# Minibinder design against a bacterial diguanylate cyclase

Target, a bacterial diguanylate cyclase: MMSTGIWLAIGCWWRSRGLLRERTRQSDSVGRWGGEEFLVLCPQTGLSQAEIGAERIRDAVGGRDFGLGHRLSLSAGVAELRPDDTPDSLLQRADEALYRAKRSGRDRVCVAP

Starting binder: MPRELTDAERRAKRRAVLRMIERRPDGSYVARDSPLAPPVSPEIRRMVDELVRELNEEARRRAAQ

Co-folded model of the target and the binder:
């Protein structure tokens, strides 16, 4: 049985939110937590599927001309909900993966173990 | 949008939002606004509600084992 995938992302939220609406399922929830950070919840979606979804959106953001004279990028950390997660433990694992994405050069998706 | 929040600032904002989520004695989660605290934006409240729903669905699956 598949659990729920989540990913935290950082990038230009105002420019990216249209692509998020276009490229997520109706069952997915997308929302800004604050600043340029946003969360995607993917019900009934395992880790690999959530990673693929995050990668598709990252590719779309990097490939879209927003008229700014430079490309935008998106970094994301992906985690899958575990039976014993609390809200804090789930989000912490996603945040640690996001941190690795930023440290390793940005503009990439990392998954939590 | 000129400046990215630091990791510490991001984590603090997340912790503040996650404090809305309380665990009930039966193991389920609820999101509660405090009448004594500023309300969160509708977008954040929606995301918290959806997160609570997913956490509770997982708890129900675990209880059925």
């Amino acid at each position: 049985m598949m659990s729920t995938g989540i990913w935290l992302a950082i990038g230009c939220w105002w420019r990216s939110r249209g692509l998020l609406r276009e490229r997520t399922r109706q069952s997915d929830s997308v929302g800004r937590w604050g600043g340029e950070e946003f969360l995607v919840l993917c019900p009934q979606t395992g880790l690999s599927q959530a990673e693929i979804g995050a990668e598709r959106i990252r590719d779309a953001v990097g490939g879209r001309d927003f008229g700014l004279g430079h490309r935008l990028s998106l970094s994301a950390g992906v985690a899958e909900l575990r039976p014993d997660d609390t809200p804090d433990s789930l989000l912490q694992r996603a945040d640690e993966a996001l941190y690795r994405a930023k440290r390793s050069g940005r503009d990439r998706v990392c998954v939590a173990p | 949008m000129p400046r990215e929040l630091t990791d510490a600032e991001r984590r603090a904002k997340r912790r503040a939002v996650l404090r809305m989520i309380e665990r009930r004695p039966d193991g389920s989660y609820v999101a509660r606004d405090s009448p004594l605290a500023p309300p969160v934006s509708p977008e954040i409240r929606r995301m918290v509600d959806e997160l609570v729903r997913e956490l509770n669905e997982e708890a129900r699956r675990r209880a059925a084992q």

All structures and binding effects described here are computed predictions that only experiments could confirm.

Variant 1. M47→A, in the binder's second helix, was predicted to bind far worse. The methionine had lain across target S29, V30, G31, L39 and L41, and with alanine no reliable binding pose emerged. A long, flexible nonpolar side chain probably fills this patch in a way a methyl group cannot.

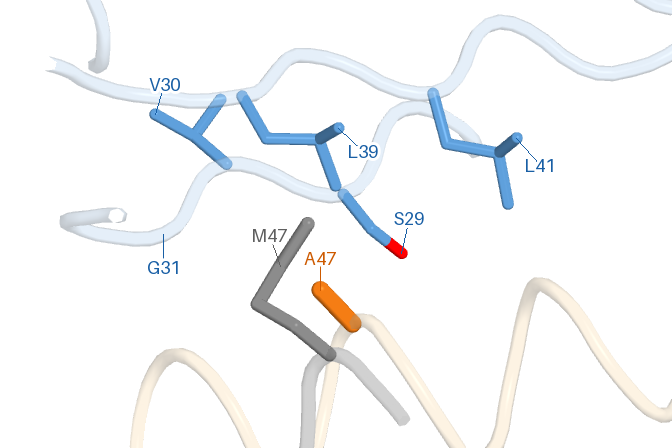
Binder M47→A beside target S29, V30, G31, L39 and L41, with the old side chain gray, the new one orange and target residues blue. Only one of the repeated predictions is pictured each time, with dashes for its possible hydrogen bonds; the text counts only contacts that most of the models share.

Variant 2. S41→T in a binder loop, with E54→I in the second helix, ranked better and became the best design so far. Position 41 had no lasting target contact either way. I54 gave up the glutamate's hydrogen bond to target T4, still rested against T4 and P43, and added L41, while binder L55 reached target L81. Extra nonpolar packing is a plausible explanation, though neither replacement was tested alone.

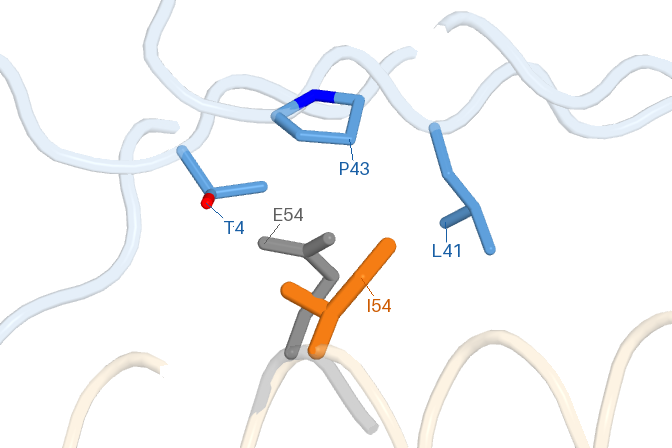
E54→I with target T4, L41 and P43.

Variant 3. R14→V, in the first helix, was predicted to diminish binding and was not kept. The arginine had formed a salt bridge with target D88 and leaned on L91 and Q92, whereas valine only grazed W33. Losing both reach and positive charge near an acidic surface probably accounted for the decline.

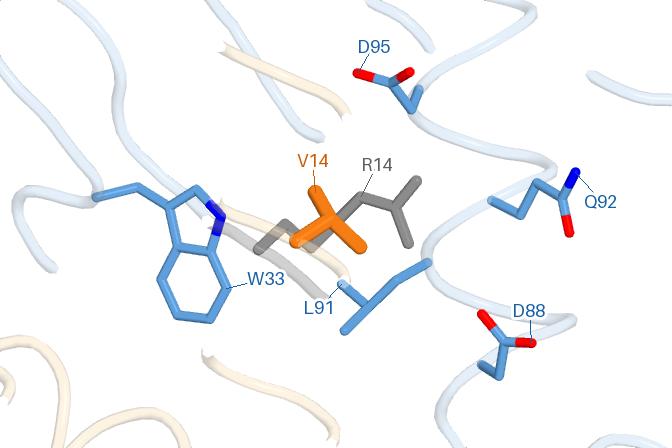
R14→V with target W33, D88, L91, Q92 and D95.

Variant 4. I21→H, in the first strand, came out far behind in the prediction. Isoleucine had sat against target P87, but histidine made no stable contact, and binder R10 also lost its salt bridges to target E37 and D95. The proline's nonpolar ring seems better matched by an aliphatic partner than by a polar imidazole.

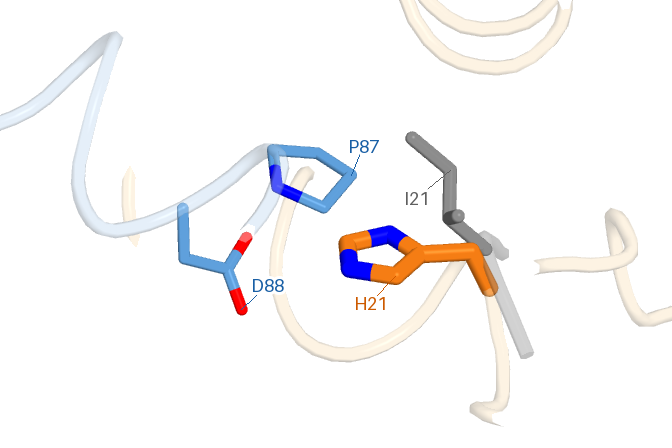
I21→H with target P87 and D88.

Variant 5. L55→Q with E58→R, both in the second helix, was predicted to destabilize the complex greatly. Q55 still touched target L81 and P87 and added a hydrogen bond to the D85 backbone. R58 stayed on target L81 but traded S3 and a hydrogen bond to T4 for P83 and a hydrogen bond to the R82 backbone. The new bonds may not have repaid the cost of putting a polar group on a nonpolar patch, but the two effects could not be separated.

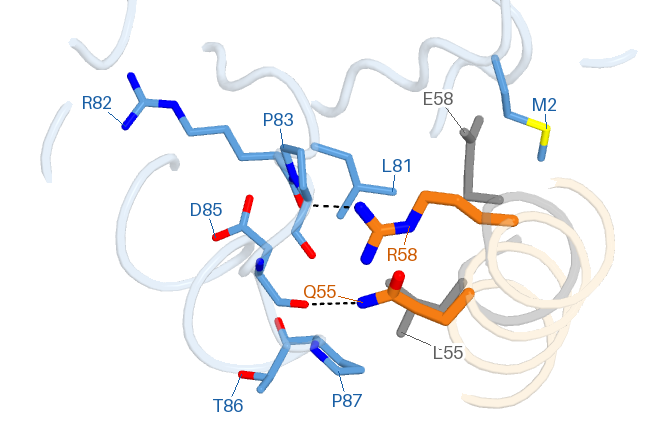
L55→Q and E58→R with target L81, R82, P83, D85 and P87.

Variant 6. L55→G ranked worse than the best design so far. The leucine's packing against target L81 and P87 vanished, and binder I54 lost touch with target P43. Glycine offers no side chain to cover this patch and may also have loosened the helix.

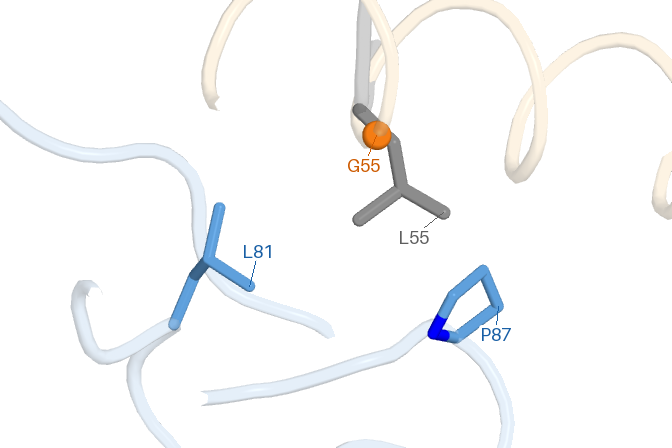
L55→G with target L81 and P87.

Variant 7. R11→E in the first helix, with I54→E in the second, was predicted to bind much worse. R11 had formed a salt bridge with target D95, while E11 had no persistent contact. The restored E54 regained its hydrogen bond to target T4 but lost L41, as did binder M47. Either the charge reversal or the reduced nonpolar packing could have been responsible.

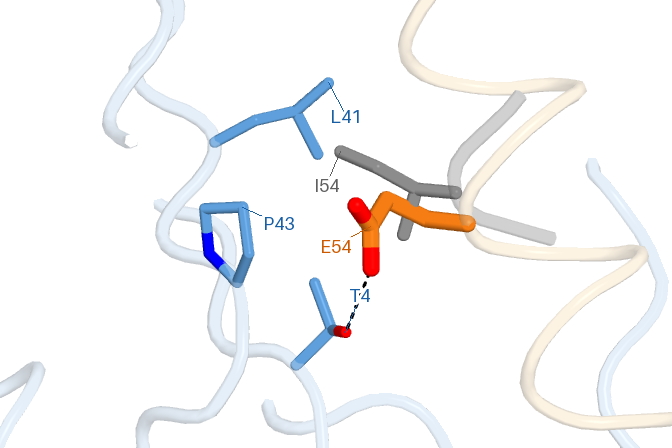
I54→E with target T4, L41 and P43.

Variant 8. L18→E, in the first helix, came out ahead in the prediction and was carried forward with T41 and I54. Leucine had touched target W33, D88 and L91, whereas glutamate kept only D88, an acid that should repel it. These local contacts did not explain the gain. It may have come from the binder's N-terminal loop, where P2 now met target W14 and L5 met G34 and G35, although binder D7, R10 and R11 lost some contacts.

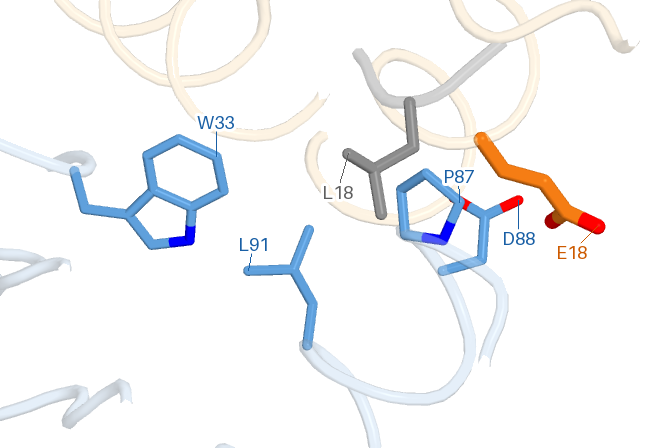
L18→E with target W33, P87, D88 and L91.

Variant 9. R62→Y, near the end of the second helix, ranked far worse than this new best design. Arginine had rested on target P83. The tyrosine variant took a different pose, with Y62 hydrogen bonding to target Q49 and the Q44 backbone. Those bonds belonged to another arrangement of the complex and apparently did not make up for the one that was lost.

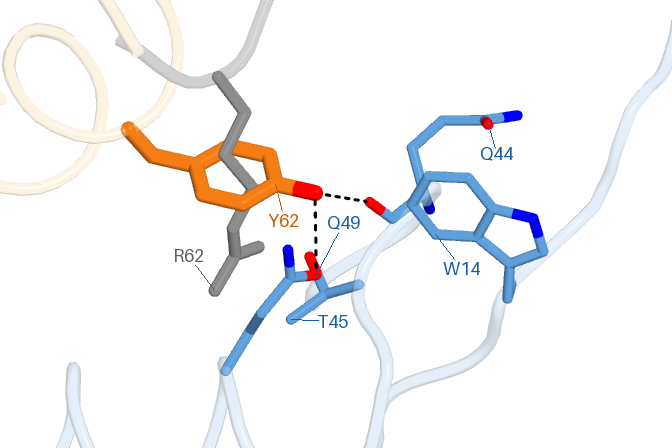
R62→Y with target W14, Q44, T45 and Q49, the old binder laid onto the new pose.

Variant 10. R15→E in the first helix, with P39→E in a loop, left predicted binding about the same and was not adopted. Neither position held a steady contact with the target before or after, which probably explains why the added negative charge was tolerated.

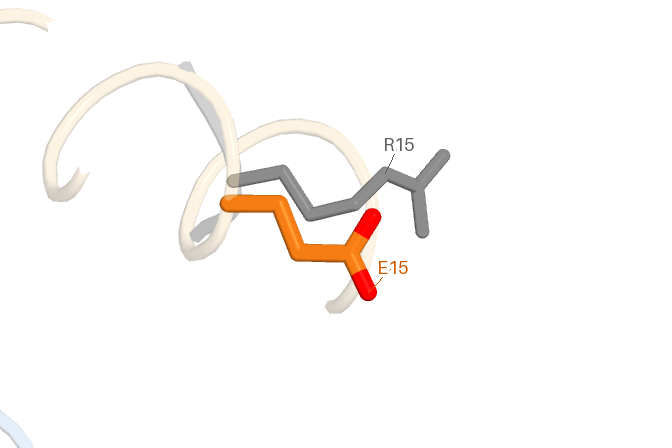
R15→E, with no target residue close enough to draw.

Variant 11. M20→Q, in the first helix, was predicted to bind worse. Neither side chain consistently touched the target, although binder P2 lost its contact with target W14. Any effect was presumably indirect, perhaps through the binder's own packing.

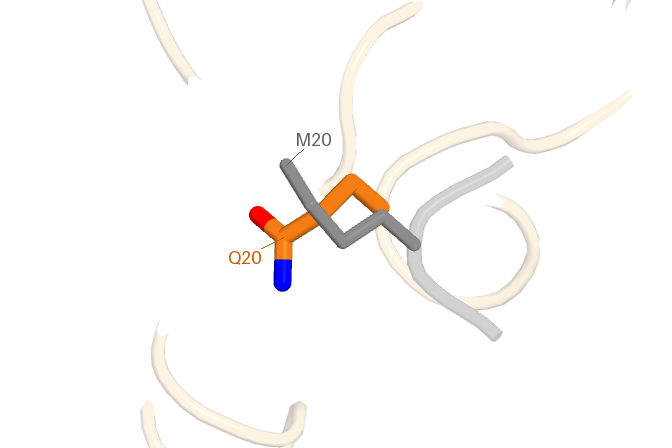
M20→Q, with no target residue near enough to show.

Variant 12. R10→E in the first helix, with V48→M in the second, was predicted to diminish binding sharply. R10 had formed salt bridges with target E37 and D95, despite lying near the positive K102, and E10 faced those acids with a like charge. Position 48 touched target W33 as either residue. Repulsion is the likelier cause, though a contribution from the larger methionine could not be excluded.

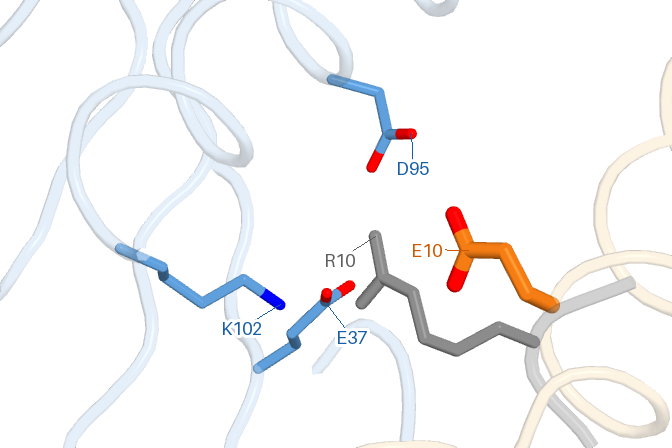
R10→E with target E37, D95 and K102.

Variant 13. S28→T, in the second strand, ranked about level with the best design so far and was not retained. Neither small hydroxyl side chain engaged the target, and a new contact between binder P2 and target G35 brought no evident benefit.

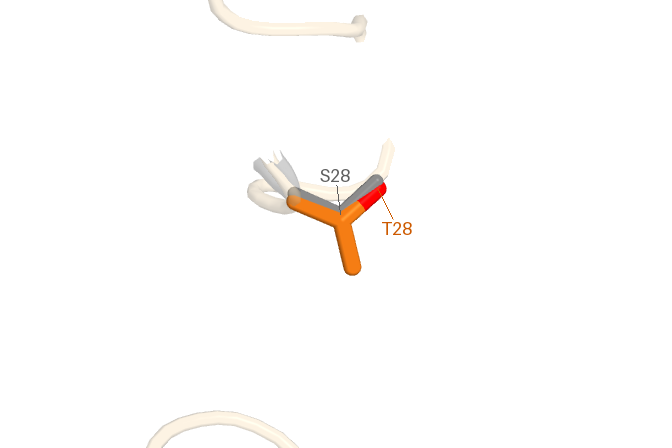
S28→T, with no target residue in drawing range.

Variant 14. R45→K, in the second helix, came out far behind in the prediction. The binder adopted a different pose, even though the charge was conserved and neither residue had a lasting target contact. The contacts offered no explanation.

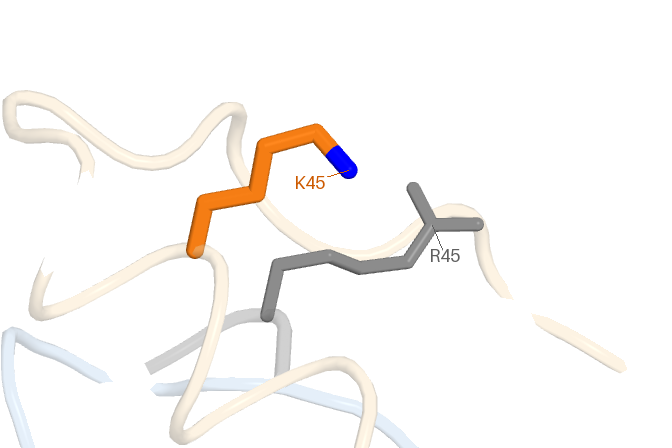
R45→K, the old binder laid onto the new pose, with no target residue close enough to draw.

Variant 15. L51→I, in the second helix, was predicted to destabilize the complex severely. Leucine had nestled against target L41, P87 and L91. With isoleucine the pose shifted, position 51 met target I6, F38 and F66 instead, and binder P2 and L5 lost their contacts. Since the two residues are equally large and nonpolar, shape probably mattered: isoleucine branches closer to the backbone.

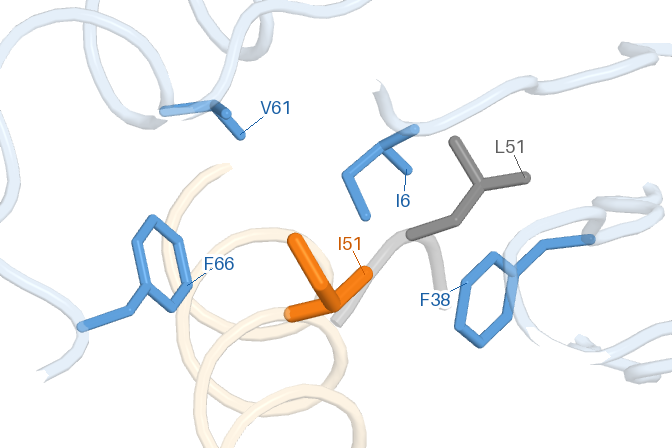
L51→I with target I6, F38, V61 and F66, the old binder laid onto the new pose.

Variant 16. K13→F in the first helix, with M47→A in the second, ranked far worse. K13 had packed against target W33, hydrogen bonded to its backbone and formed a salt bridge with E37, while M47 had covered S29, V30, G31, W33, L39 and L41. No dependable pose remained. M47→A alone had done the same in variant 1, so this said little about F13.

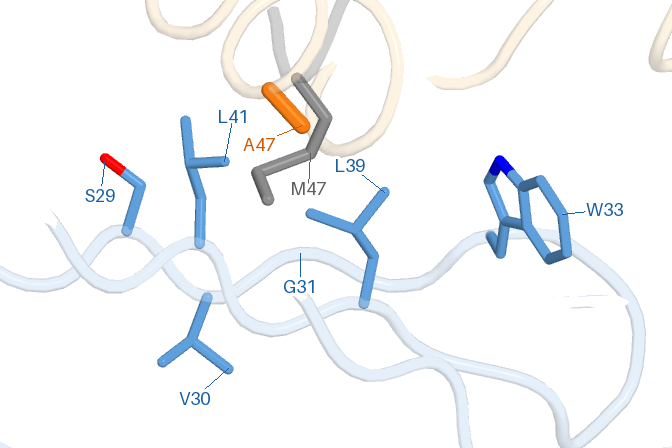
M47→A with target S29, V30, G31, W33, L39 and L41.

Variant 17. P2→K in the N-terminal loop, with K13→F in the first helix, was predicted to bind far worse. The pose shifted, and position 2 left target W14 for E36 and the like-charged R32. F13 still touched target W33 but could supply neither the lysine's hydrogen bond nor its salt bridge to E37. Both replacements may have contributed.

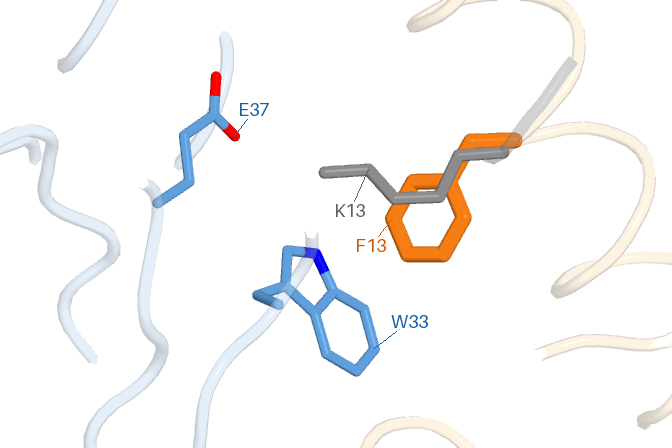
K13→F with target W33 and E37.

Variant 18. I44→F, in the second helix, ranked worse. Both side chains lay against target W33, but with phenylalanine, binder K13 lost its salt bridge to target E37, and binder L5 and R62 lost target G35 and P83 respectively. The bulkier ring may have nudged the interface out of register.

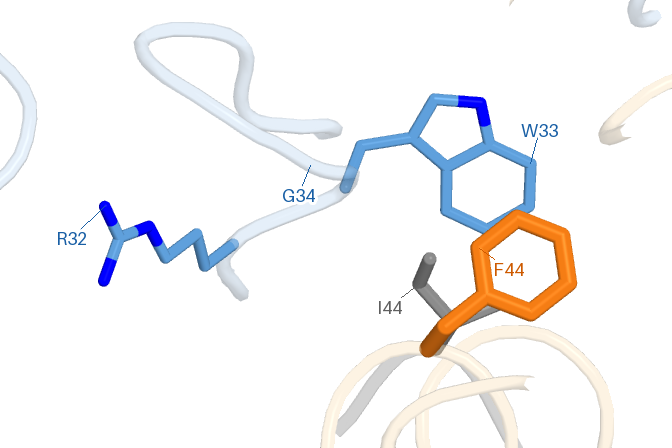
I44→F with target R32, W33 and G34.

The best design overall was variant 8, carrying L18→E, S41→T and E54→I. It ranked far better than the starting binder, and its interface was predicted with confidence.

Final binder: MPRELTDAERRAKRRAVERMIERRPDGSYVARDSPLAPPVTPEIRRMVDELVRILNEEARRRAAQ

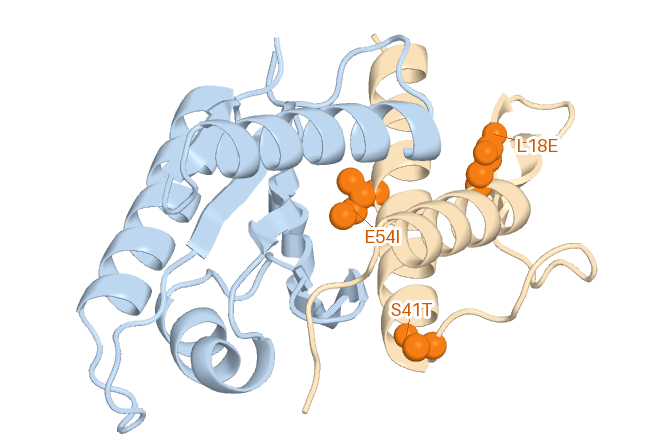
The final complex, with the target pale blue, the binder pale orange and the side chains that differ from the start as orange spheres.

The predictions favor a closely fitted nonpolar face on the binder's second helix. It has a long methionine at 47 over target S29 to G31, W33, L39 and L41, leucine at 51 against L41, P87 and L91, and leucine at 55 on L81 and P87. Isoleucines suit position 44 at target W33, position 21 at P87 and probably position 54 at T4, L41 and P43. Trimming 47 or 55, changing the branching at 51, enlarging 44 or making 21 polar was disfavored.

On the first helix, the predictions favor long, positive side chains facing target E37 and D95, supplied in the final design by R10, K13 and R14. Only position 14 among these was tested alone, but charge reversal or nonpolar replacement in this group looks best avoided. Glutamate was preferred to leucine at 18, for reasons its own contacts left unclear, and R62 near target P83 was preferred to tyrosine. Away from the interface, the replacements at 15, 28 and 39 were tolerated, while those at 20 and 45 were predicted to weaken binding, so a lack of target contact did not make a position safe to change.